Scientist: The target is 4-oxalocrotonate tautomerase.

Target sequence: MPRVKIDIRVGRSEEHKMNLLAAVHDALVESIKIPDDDRIQILHEHKKSNFEVPPNKTELFTIIEITLFSGRSVEAKRSLYRTITEKLEPLGIMKQDIMIILLEPTMENWGIRGLPASEINLGFKIDV

Starting binder sequence: GLERRERHLEYVVRATRRSIRRAQSYAKELRASGAPEDAERIAFIEAVVVRKRAKLQRLIAELAEVERRVAAGEGDDGDDEIH

This is the structural model for those sequences.
């Protein structure tokens, strides 16, 4: 049940943006084995004046924030970062332009169907 | 098990094909715009396509082998690991 937030500058084509969203989702399905239809993604575009790009980055600077259940190993996270990077290369986005931030709230900090996730059976096991 | 491995490889093959299509589509977009500053970006994308095609061929060969084993009735060594 990952939630994805992507922050970019304005100026990319609609097709490029659609493909960016699809590539990140493909990376999640491949690397952390979520169901293909488990896709919750929000793309935020910013005016150039509102999105500062560090000197060592380009106009394709892409910030990807992923909120997911806690408990995955460092090795699983390393694989996730690598897979996302590889899936964005076809879109001309080089690894120096990719920043990935993981947020891992504990189960009680997920409100699902009106309850803390720690109090419900979600029917899956996190593979560490 | 072997059947789970097969399904995963099928997905990865499809995802790799999608990645190649995305690269080719974006390179076509950049060539159509004609901006000279895009030449280096196009070259990078073309290198990605070459690398992805090589990976795709290896994945297809791996999938074909797993498919033969499944069709032959092979399974795990009786190791039914619970995830």
């Amino acid at each position: 049940m990952p939630r994805v937030k992507i922050d970019i500058r304005v100026g990319r084509s609609e097709e490029h943006k659609m493909n960016l969203l699809a590539a990140v989702h493909d990376a999640l399905v491949e690397s952390i084995k979520i169901p293909d239809d488990d896709r919750i993604q929000i793309l935020h575009e910013h005016k150039k004046s509102n999105f500062e790009v560090p000197p060592n980055k380009t106009e394709l600077f892409t910030i990807i924030e992923i909120t997911l259940f806690s408990g995955r190993s460092v090795e699983a996270k390393r694989s996730l970062y690598r897979t996302i990077t590889e899936k964005l290369e076809p879109l001309g986005i080089m690894k120096q332009d990719i920043m990935i931030i993981l947020l891992e709230p504990t189960m009680e900090n997920w409100g699902i169907r009106g309850l803390p996730a720690s109090e419900i059976n979600l029917g899956f096991k996190i593979d560490v | 098990g072997l059947e789970r491995r097969e399904r995963h490889l099928e997905y990865v093959v499809r995802a790799t094909r999608r990645s190649i299509r995305r690269a080719q589509s974006y390179a076509k977009e950049l060539r159509a715009s004609g901006a000279p500053e895009d030449a280096e970006r196009i070259a990078f994308i073309e290198a990605v396509v070459v690398r992805k095609r090589a990976k795709l061929q290896r994945l297809i060969a791996e999938l074909a082998e797993v498919e033969r084993r499944v069709a032959a009735g092979e399974g795990d060594d009786g190791d039914d690991e619970i995830h």

Colleague: All structures and binding effects here are computed, not measured.

Scientist: The first round is R41E, in the binder's second helix, where the arginine rests against target L60. What happens?

Colleague: Predicted affinity is far lower, so R41 stays. The variant cannot be placed reliably on the target, leaving no new contacts to interpret. A glutamate may be repelled by the nearby target E59.

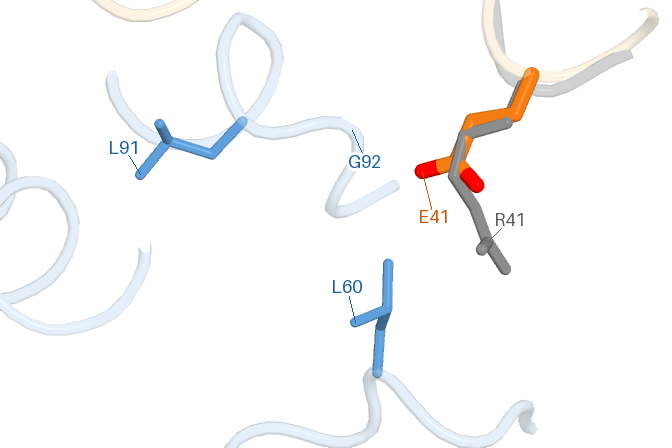
R41E overlaid on the earlier pose near target L60, L91 and G92, with the old side chain gray, the new one orange and target residues blue. The close-ups each come from a single predicted structure, whose polar contacts are dashed; a bond that most other predictions lack is treated as absent in the text.

Scientist: One turn along, binder I45 lies against target G92. How does I45V fare?

Colleague: It gives a predicted gain and becomes the baseline. The valine only grazes target E89, P90 and G92. A shorter hydrophobic side chain may let the helix settle more comfortably against this stretch.

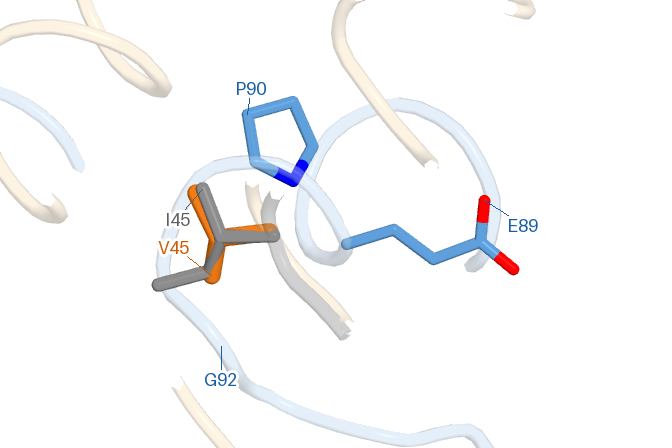
I45V beside target E89, P90 and G92.

Scientist: In the first helix, binder R22 contacts target N19 and forms a salt bridge with target D26. What about R22A?

Colleague: Predicted affinity is far higher, and the replacement is carried forward. Alanine keeps the N19 contact without the bridge. Elsewhere, binder K52 loses a hydrogen bond to the backbone of target E86, and two like-charge pairings disappear: binder E29 with target E15, and binder K55 with target K87. Accommodating the arginine perhaps costs more than its bridge returns.

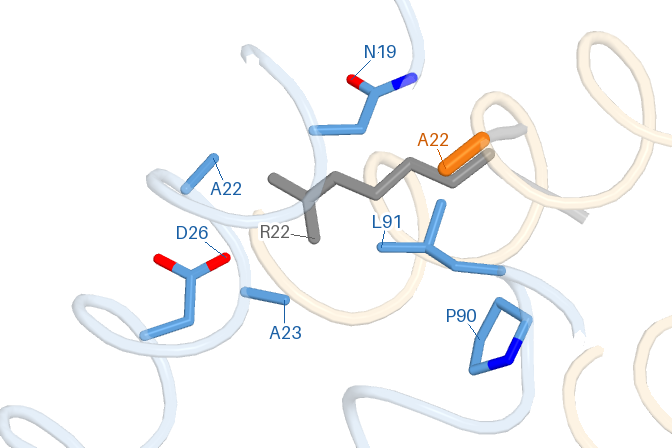
R22A among target N19, A22, D26 and L91.

Scientist: Binder V48, in the second helix, sits against target E89 and P90. What does V48A do?

Colleague: It is about level by the score, so the baseline keeps valine. Alanine reaches the same two residues, while binder V45 and K52 settle onto target P90 and binder K55 nears the like charge of target K87. These shifts may offset one another.

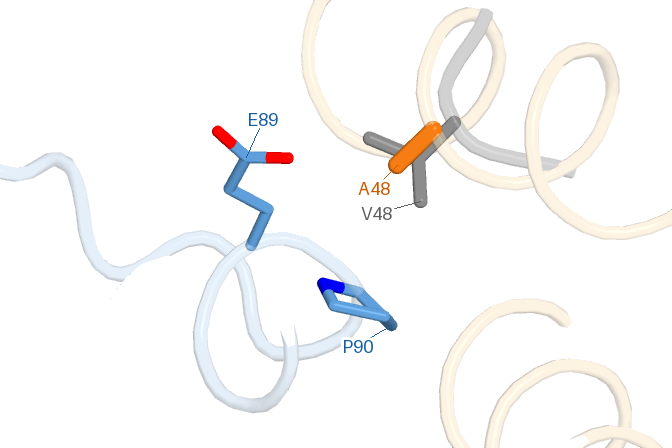
V48A next to target E89 and P90.

Scientist: Binder A22 now touches target N19. Suppose we make it A22Y?

Colleague: Predicted affinity hardly moves, and alanine stays. Tyrosine contacts target N19 and L91. Since a large ring fits here, the trouble with arginine is probably its charge or flexibility more than its size.

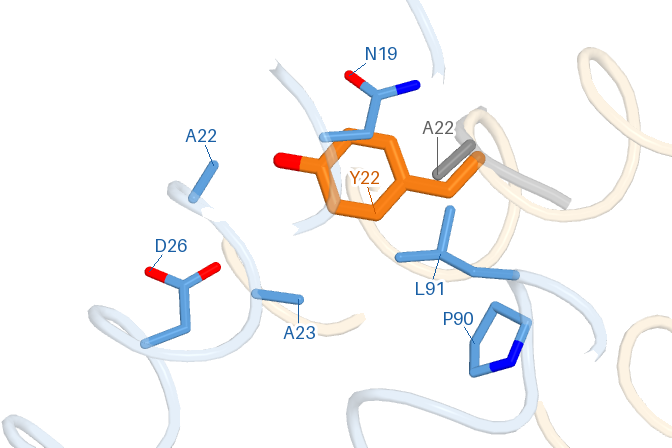
A22Y with target N19, D26, P90 and L91.

Scientist: Binder E29, late in the first helix, hydrogen-bonds to target S13. What is the effect of E29K?

Colleague: A large predicted loss, so E29 remains. Lysine forms a salt bridge with target E15, but binder Y26 loses contact with target H16, and binder K55 approaches target K87. The new pairing may draw the helix away from a better seating.

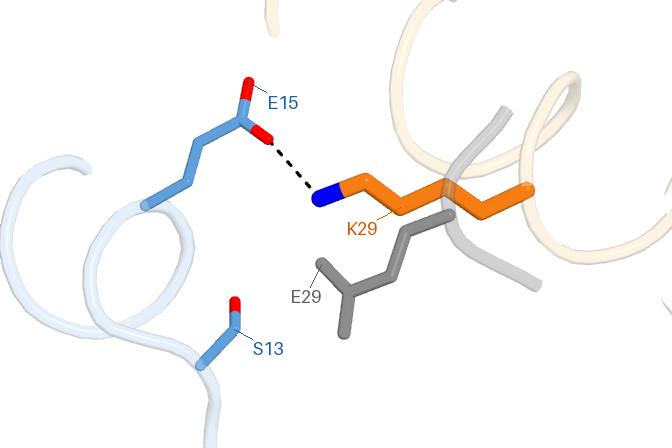
E29K near target S13 and E15.

Scientist: Binder Y11, in the first helix, hydrogen-bonds to target D26 and lies across D26, V29, E30 and D36. And Y11N?

Colleague: That is inferior by the score and is dropped. Asparagine only brushes target V29, and binder E81 comes near the like charge of target D127. Asparagine might be a poor fit because it is polar, finds no partner and tends to destabilize helices.

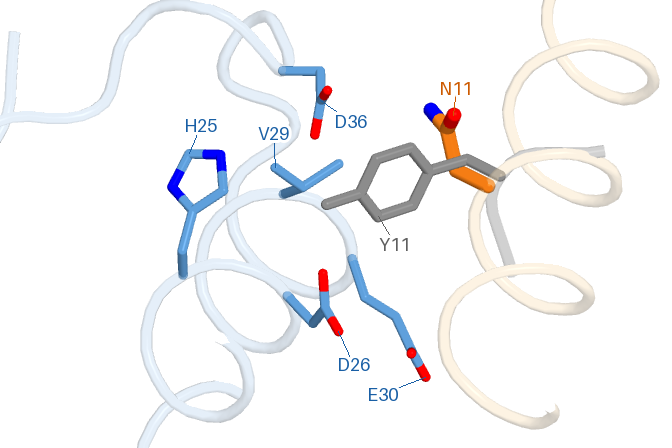
Y11N facing target D26, V29, E30 and D36.

Scientist: Next is A23G/V48A/K52N, spanning both helices. Binder A23 contacts target P90, V48 contacts target E89 and P90, and K52 skims target E86 and P90. How does the set compare?

Colleague: The predicted effect is positive, and all three join the baseline. Binder G23 and N52 touch P90 only lightly, and A48 keeps both contacts. Binder V45 closes onto P90, binder K55 gains a salt bridge with target E30 while nearing target K87, and binder Y11 leaves E30. Smaller side chains may let the helices nestle around the proline, but no single replacement can take the credit, and V48A alone is neutral.

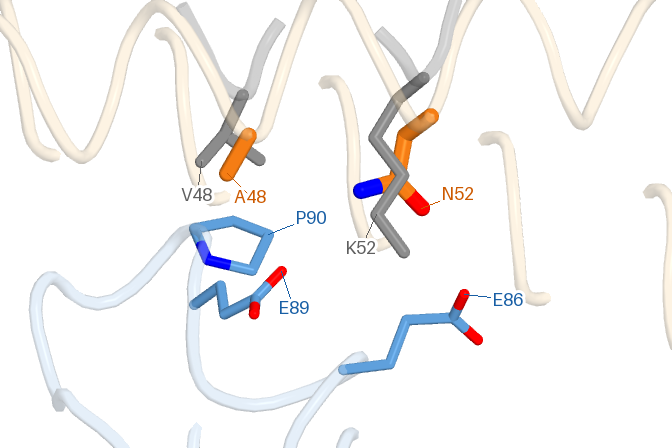
V48A and K52N beside target E86, E89 and P90.

Scientist: Binder T16, midway along the first helix, has only a glancing contact with target K87. What comes of T16E?

Colleague: No real predicted change, so threonine stays. Glutamate forms a salt bridge with K87 but also sits near target E30, and the attraction and repulsion plausibly cancel.

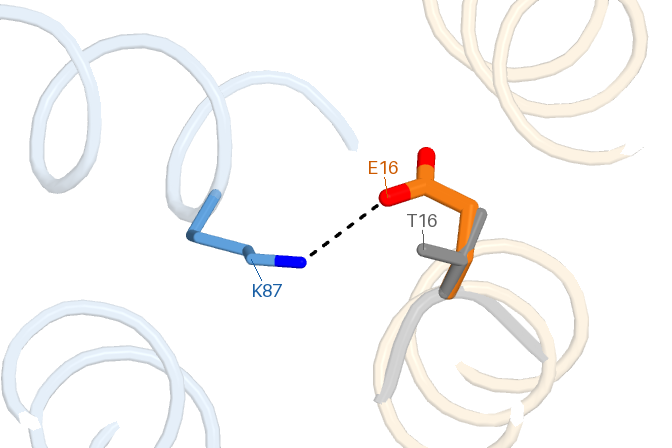
T16E near target K87.

Scientist: Early in that helix, binder H8 leans on target E30 and K33. How about H8R?

Colleague: It roughly ties with the baseline by the score and is not kept. Arginine hydrogen-bonds to the backbone of E30 and lies along K33, whose positive charge may cancel the benefit.

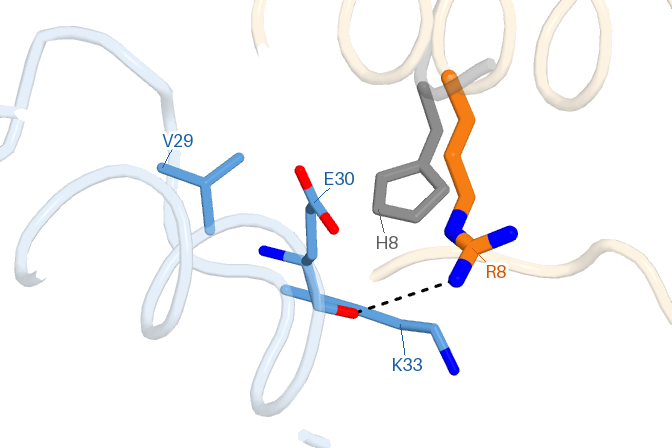
H8R with target V29, E30 and K33.

Scientist: Now A15L/R18Q/F44N. In the binder's first helix, A15 touches target D26 and R18 forms a salt bridge with it. In the second, F44 covers target E89, G92 and M94. What is the result?

Colleague: Predicted affinity is much lower, and none is retained. Binder L15 still meets D26, Q18 scarcely reaches it, and N44 keeps only M94. Binder Y11 leaves D26 to hydrogen-bond with target D36, and binder E29 nears target E15. Losing the bridge or the aromatic cover could be responsible, as could crowding by leucine, but this round cannot separate them.

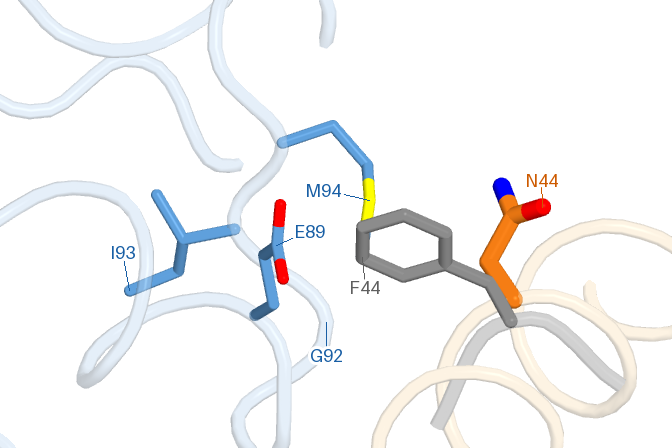
F44N beside target E89, G92, I93 and M94.

Scientist: What about Y11K/A48K/I82E? Binder Y11 hydrogen-bonds to target D26 and also contacts V29 and D36. Binder A48 meets target E89 and P90, and I82, in the binder's tail, rests on target K33.

Colleague: The predicted effect is negative, so the baseline stands. Binder K11 keeps only D36, K48 adds a salt bridge with E89 to the existing contacts, and E82 trades K33 for a faint contact with target K125. Bulk near P90 or the lost contacts may outweigh the bridge, though no one replacement can be blamed.

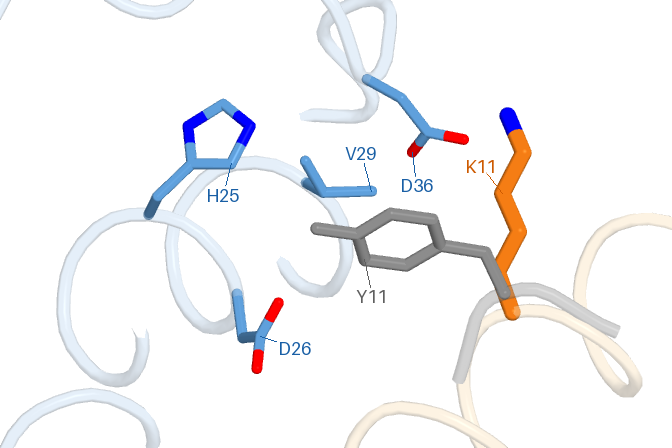
Y11K near target H25, D26, V29 and D36.

Scientist: And Y11A alone, starting from those same contacts with target D26, V29 and D36?

Colleague: Predicted affinity is essentially unchanged, and tyrosine stays. Alanine just grazes V29, while binder H8 gains a hydrogen bond to the backbone of target E30, which may compensate. The ring looks dispensable here, so the Y11N loss may reflect asparagine itself or the earlier baseline.

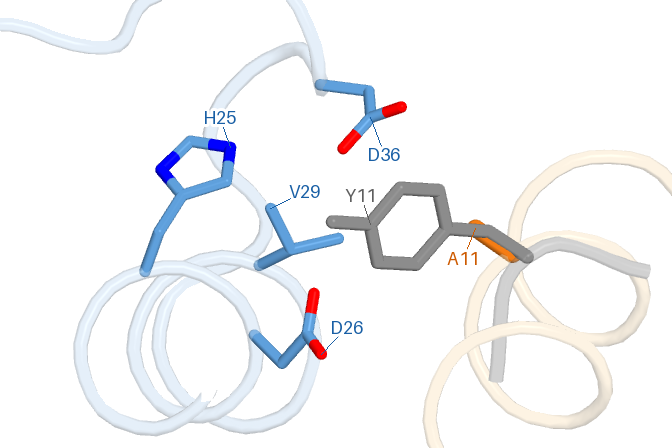
Y11A near target H25, D26, V29 and D36.

Scientist: Then Y11H/I82F/H83R. Binder Y11 has the same partners, I82 contacts target K33, and the binder's terminal H83 brushes target I32 and K33. Where does that land?

Colleague: About even by the score, so nothing is carried forward. Binder H11 touches only target V29, and neither tail residue holds a lasting contact. That suggests the tail contributes little.

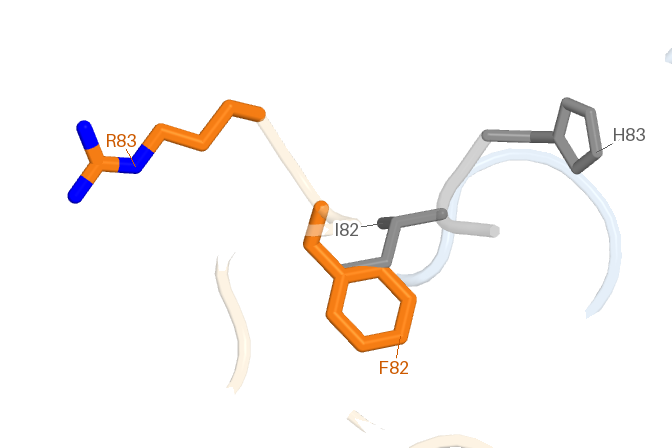
I82F and H83R, with the old binder overlaid on the new pose and no target residue close enough to draw.

Scientist: Binder S25, in the first helix, hydrogen-bonds to target E15. What does S25H give?

Colleague: Neither a predicted gain nor a loss, and serine remains. Histidine rests against E15 without the hydrogen bond, so that bond seems either minor or replaceable by surface contact.

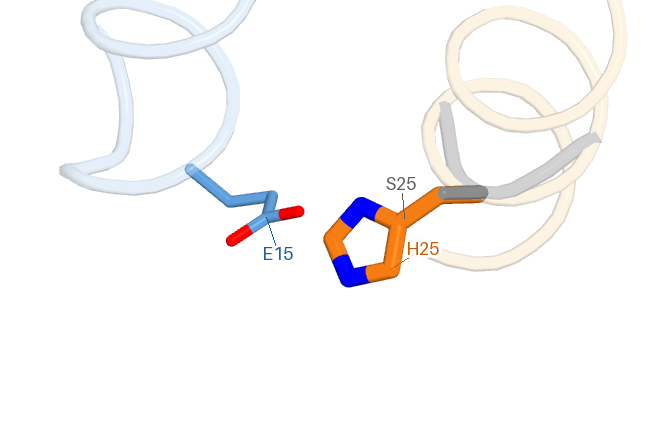
S25H beside target E15.

Scientist: Back to binder E29 and its hydrogen bond to target S13. How does E29D do?

Colleague: The predicted effect is neutral, and glutamate stays. Aspartate lacks the bond and lies near the like charge of target E15. Losing the S13 bond is therefore unlikely to explain E29K, where the positive charge or longer reach is the better suspect.

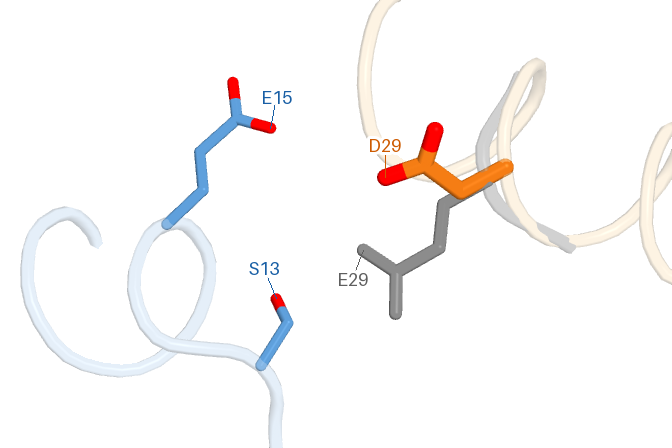
E29D near target S13 and E15.

Scientist: Binder R51, in the second helix, forms a salt bridge with target E89. What follows from R51E?

Colleague: Predicted affinity stays about the same, and the baseline keeps R51. The bridge gives way to two neighboring negative charges, so the contacts do not explain this tolerance.

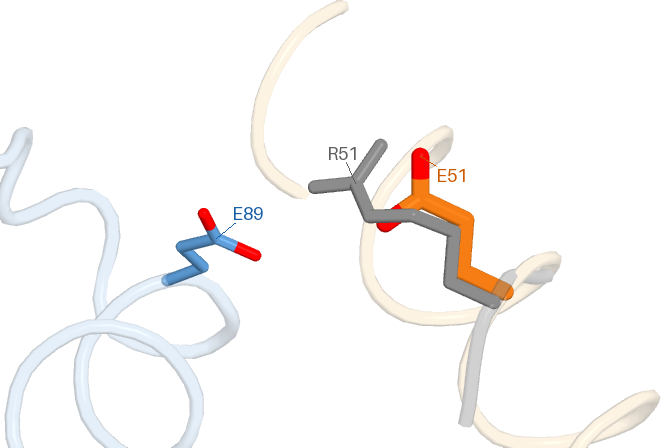
R51E next to target E89.

Scientist: With binder H8 against target E30 and K33, what about H8E?

Colleague: It is comparable by the score and is not adopted. Glutamate hardly reaches K33. Binder Y11 gains contact with E30 and a hydrogen bond to target D36, while binder K55 loses its bridge to E30, possibly an even trade.

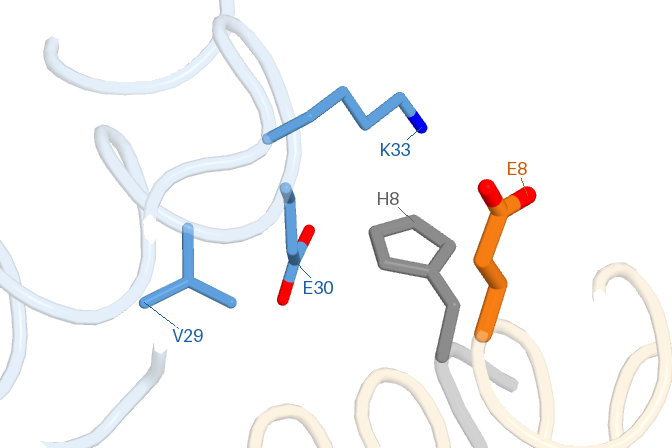
H8E with target V29, E30 and K33.

Scientist: Binder S19, in the first helix, lightly touches target K87 and P90. How does S19Y turn out?

Colleague: It brings a large predicted loss, so serine stays. Tyrosine hydrogen-bonds to target D26 and the backbone of target A22, and presses against target A23, D26 and K87. Binder E29 loses its bond to target S13. Despite the added contacts, the ring may act as a wedge that shifts the helix.

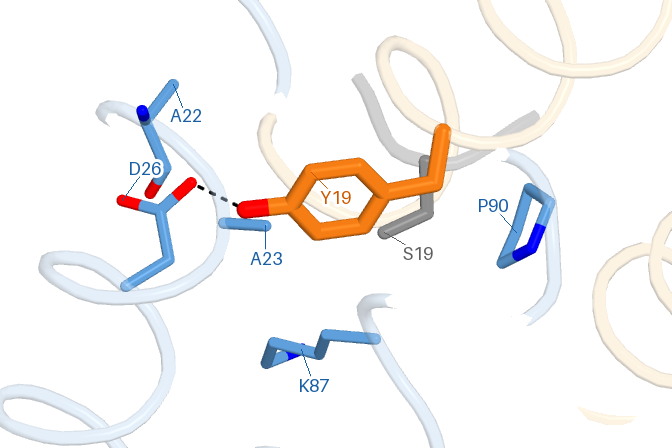
S19Y among target A22, A23, D26, K87 and P90.

Scientist: Which design is best overall?

Colleague: The one carrying R22A/A23G/I45V/V48A/K52N. Its predicted affinity is far higher than that of the start, and its interface is modelled with confidence.

Final binder sequence: GLERRERHLEYVVRATRRSIRAGQSYAKELRASGAPEDAERIAFVEAAVVRNRAKLQRLIAELAEVERRVAAGEGDDGDDEIH

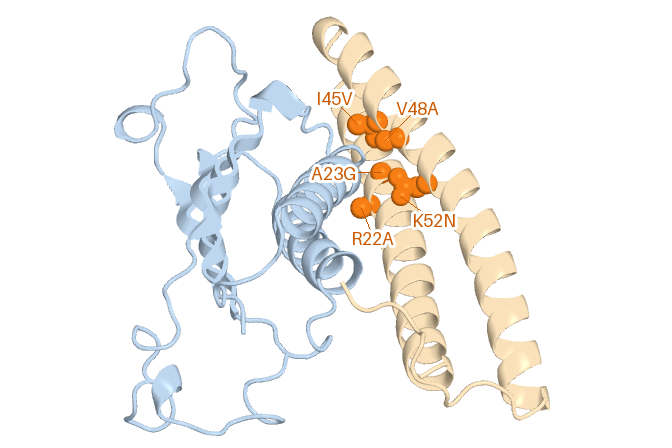
The final complex, with the target pale blue, the binder pale orange and side chains that differ from the start as orange spheres.

Scientist: So what does this target want from a binder?

Colleague: The predictions favor two helices that present small side chains around target P90: valine at binder position 45, serine at 19 and, as a set, G23, A48 and N52. At binder position 22, facing target N19, they prefer an uncharged residue to arginine, with alanine and tyrosine about equal.

Larger residues flank that center. The predictions favor keeping binder R41, which in the final model touches target L60 and forms a salt bridge with target E59, and an acidic residue at binder position 29. The binder's aromatic F44, over target E89, G92 and M94, and its positive R18, paired with target D26, also look worth keeping, though the evidence comes from a combined replacement. Binder Y26 contacts target H16, L91 and G92 but is never varied.

Binder positions 8, 16, 25 and 51 tolerate the replacements tried, and 11 accepts alanine. The predictions argue against glutamate at 41, lysine at 29, tyrosine at 19 and, less strongly, asparagine at 11. Overall they appear to favor a comfortable fit of the helices over extra salt bridges or hydrogen bonds.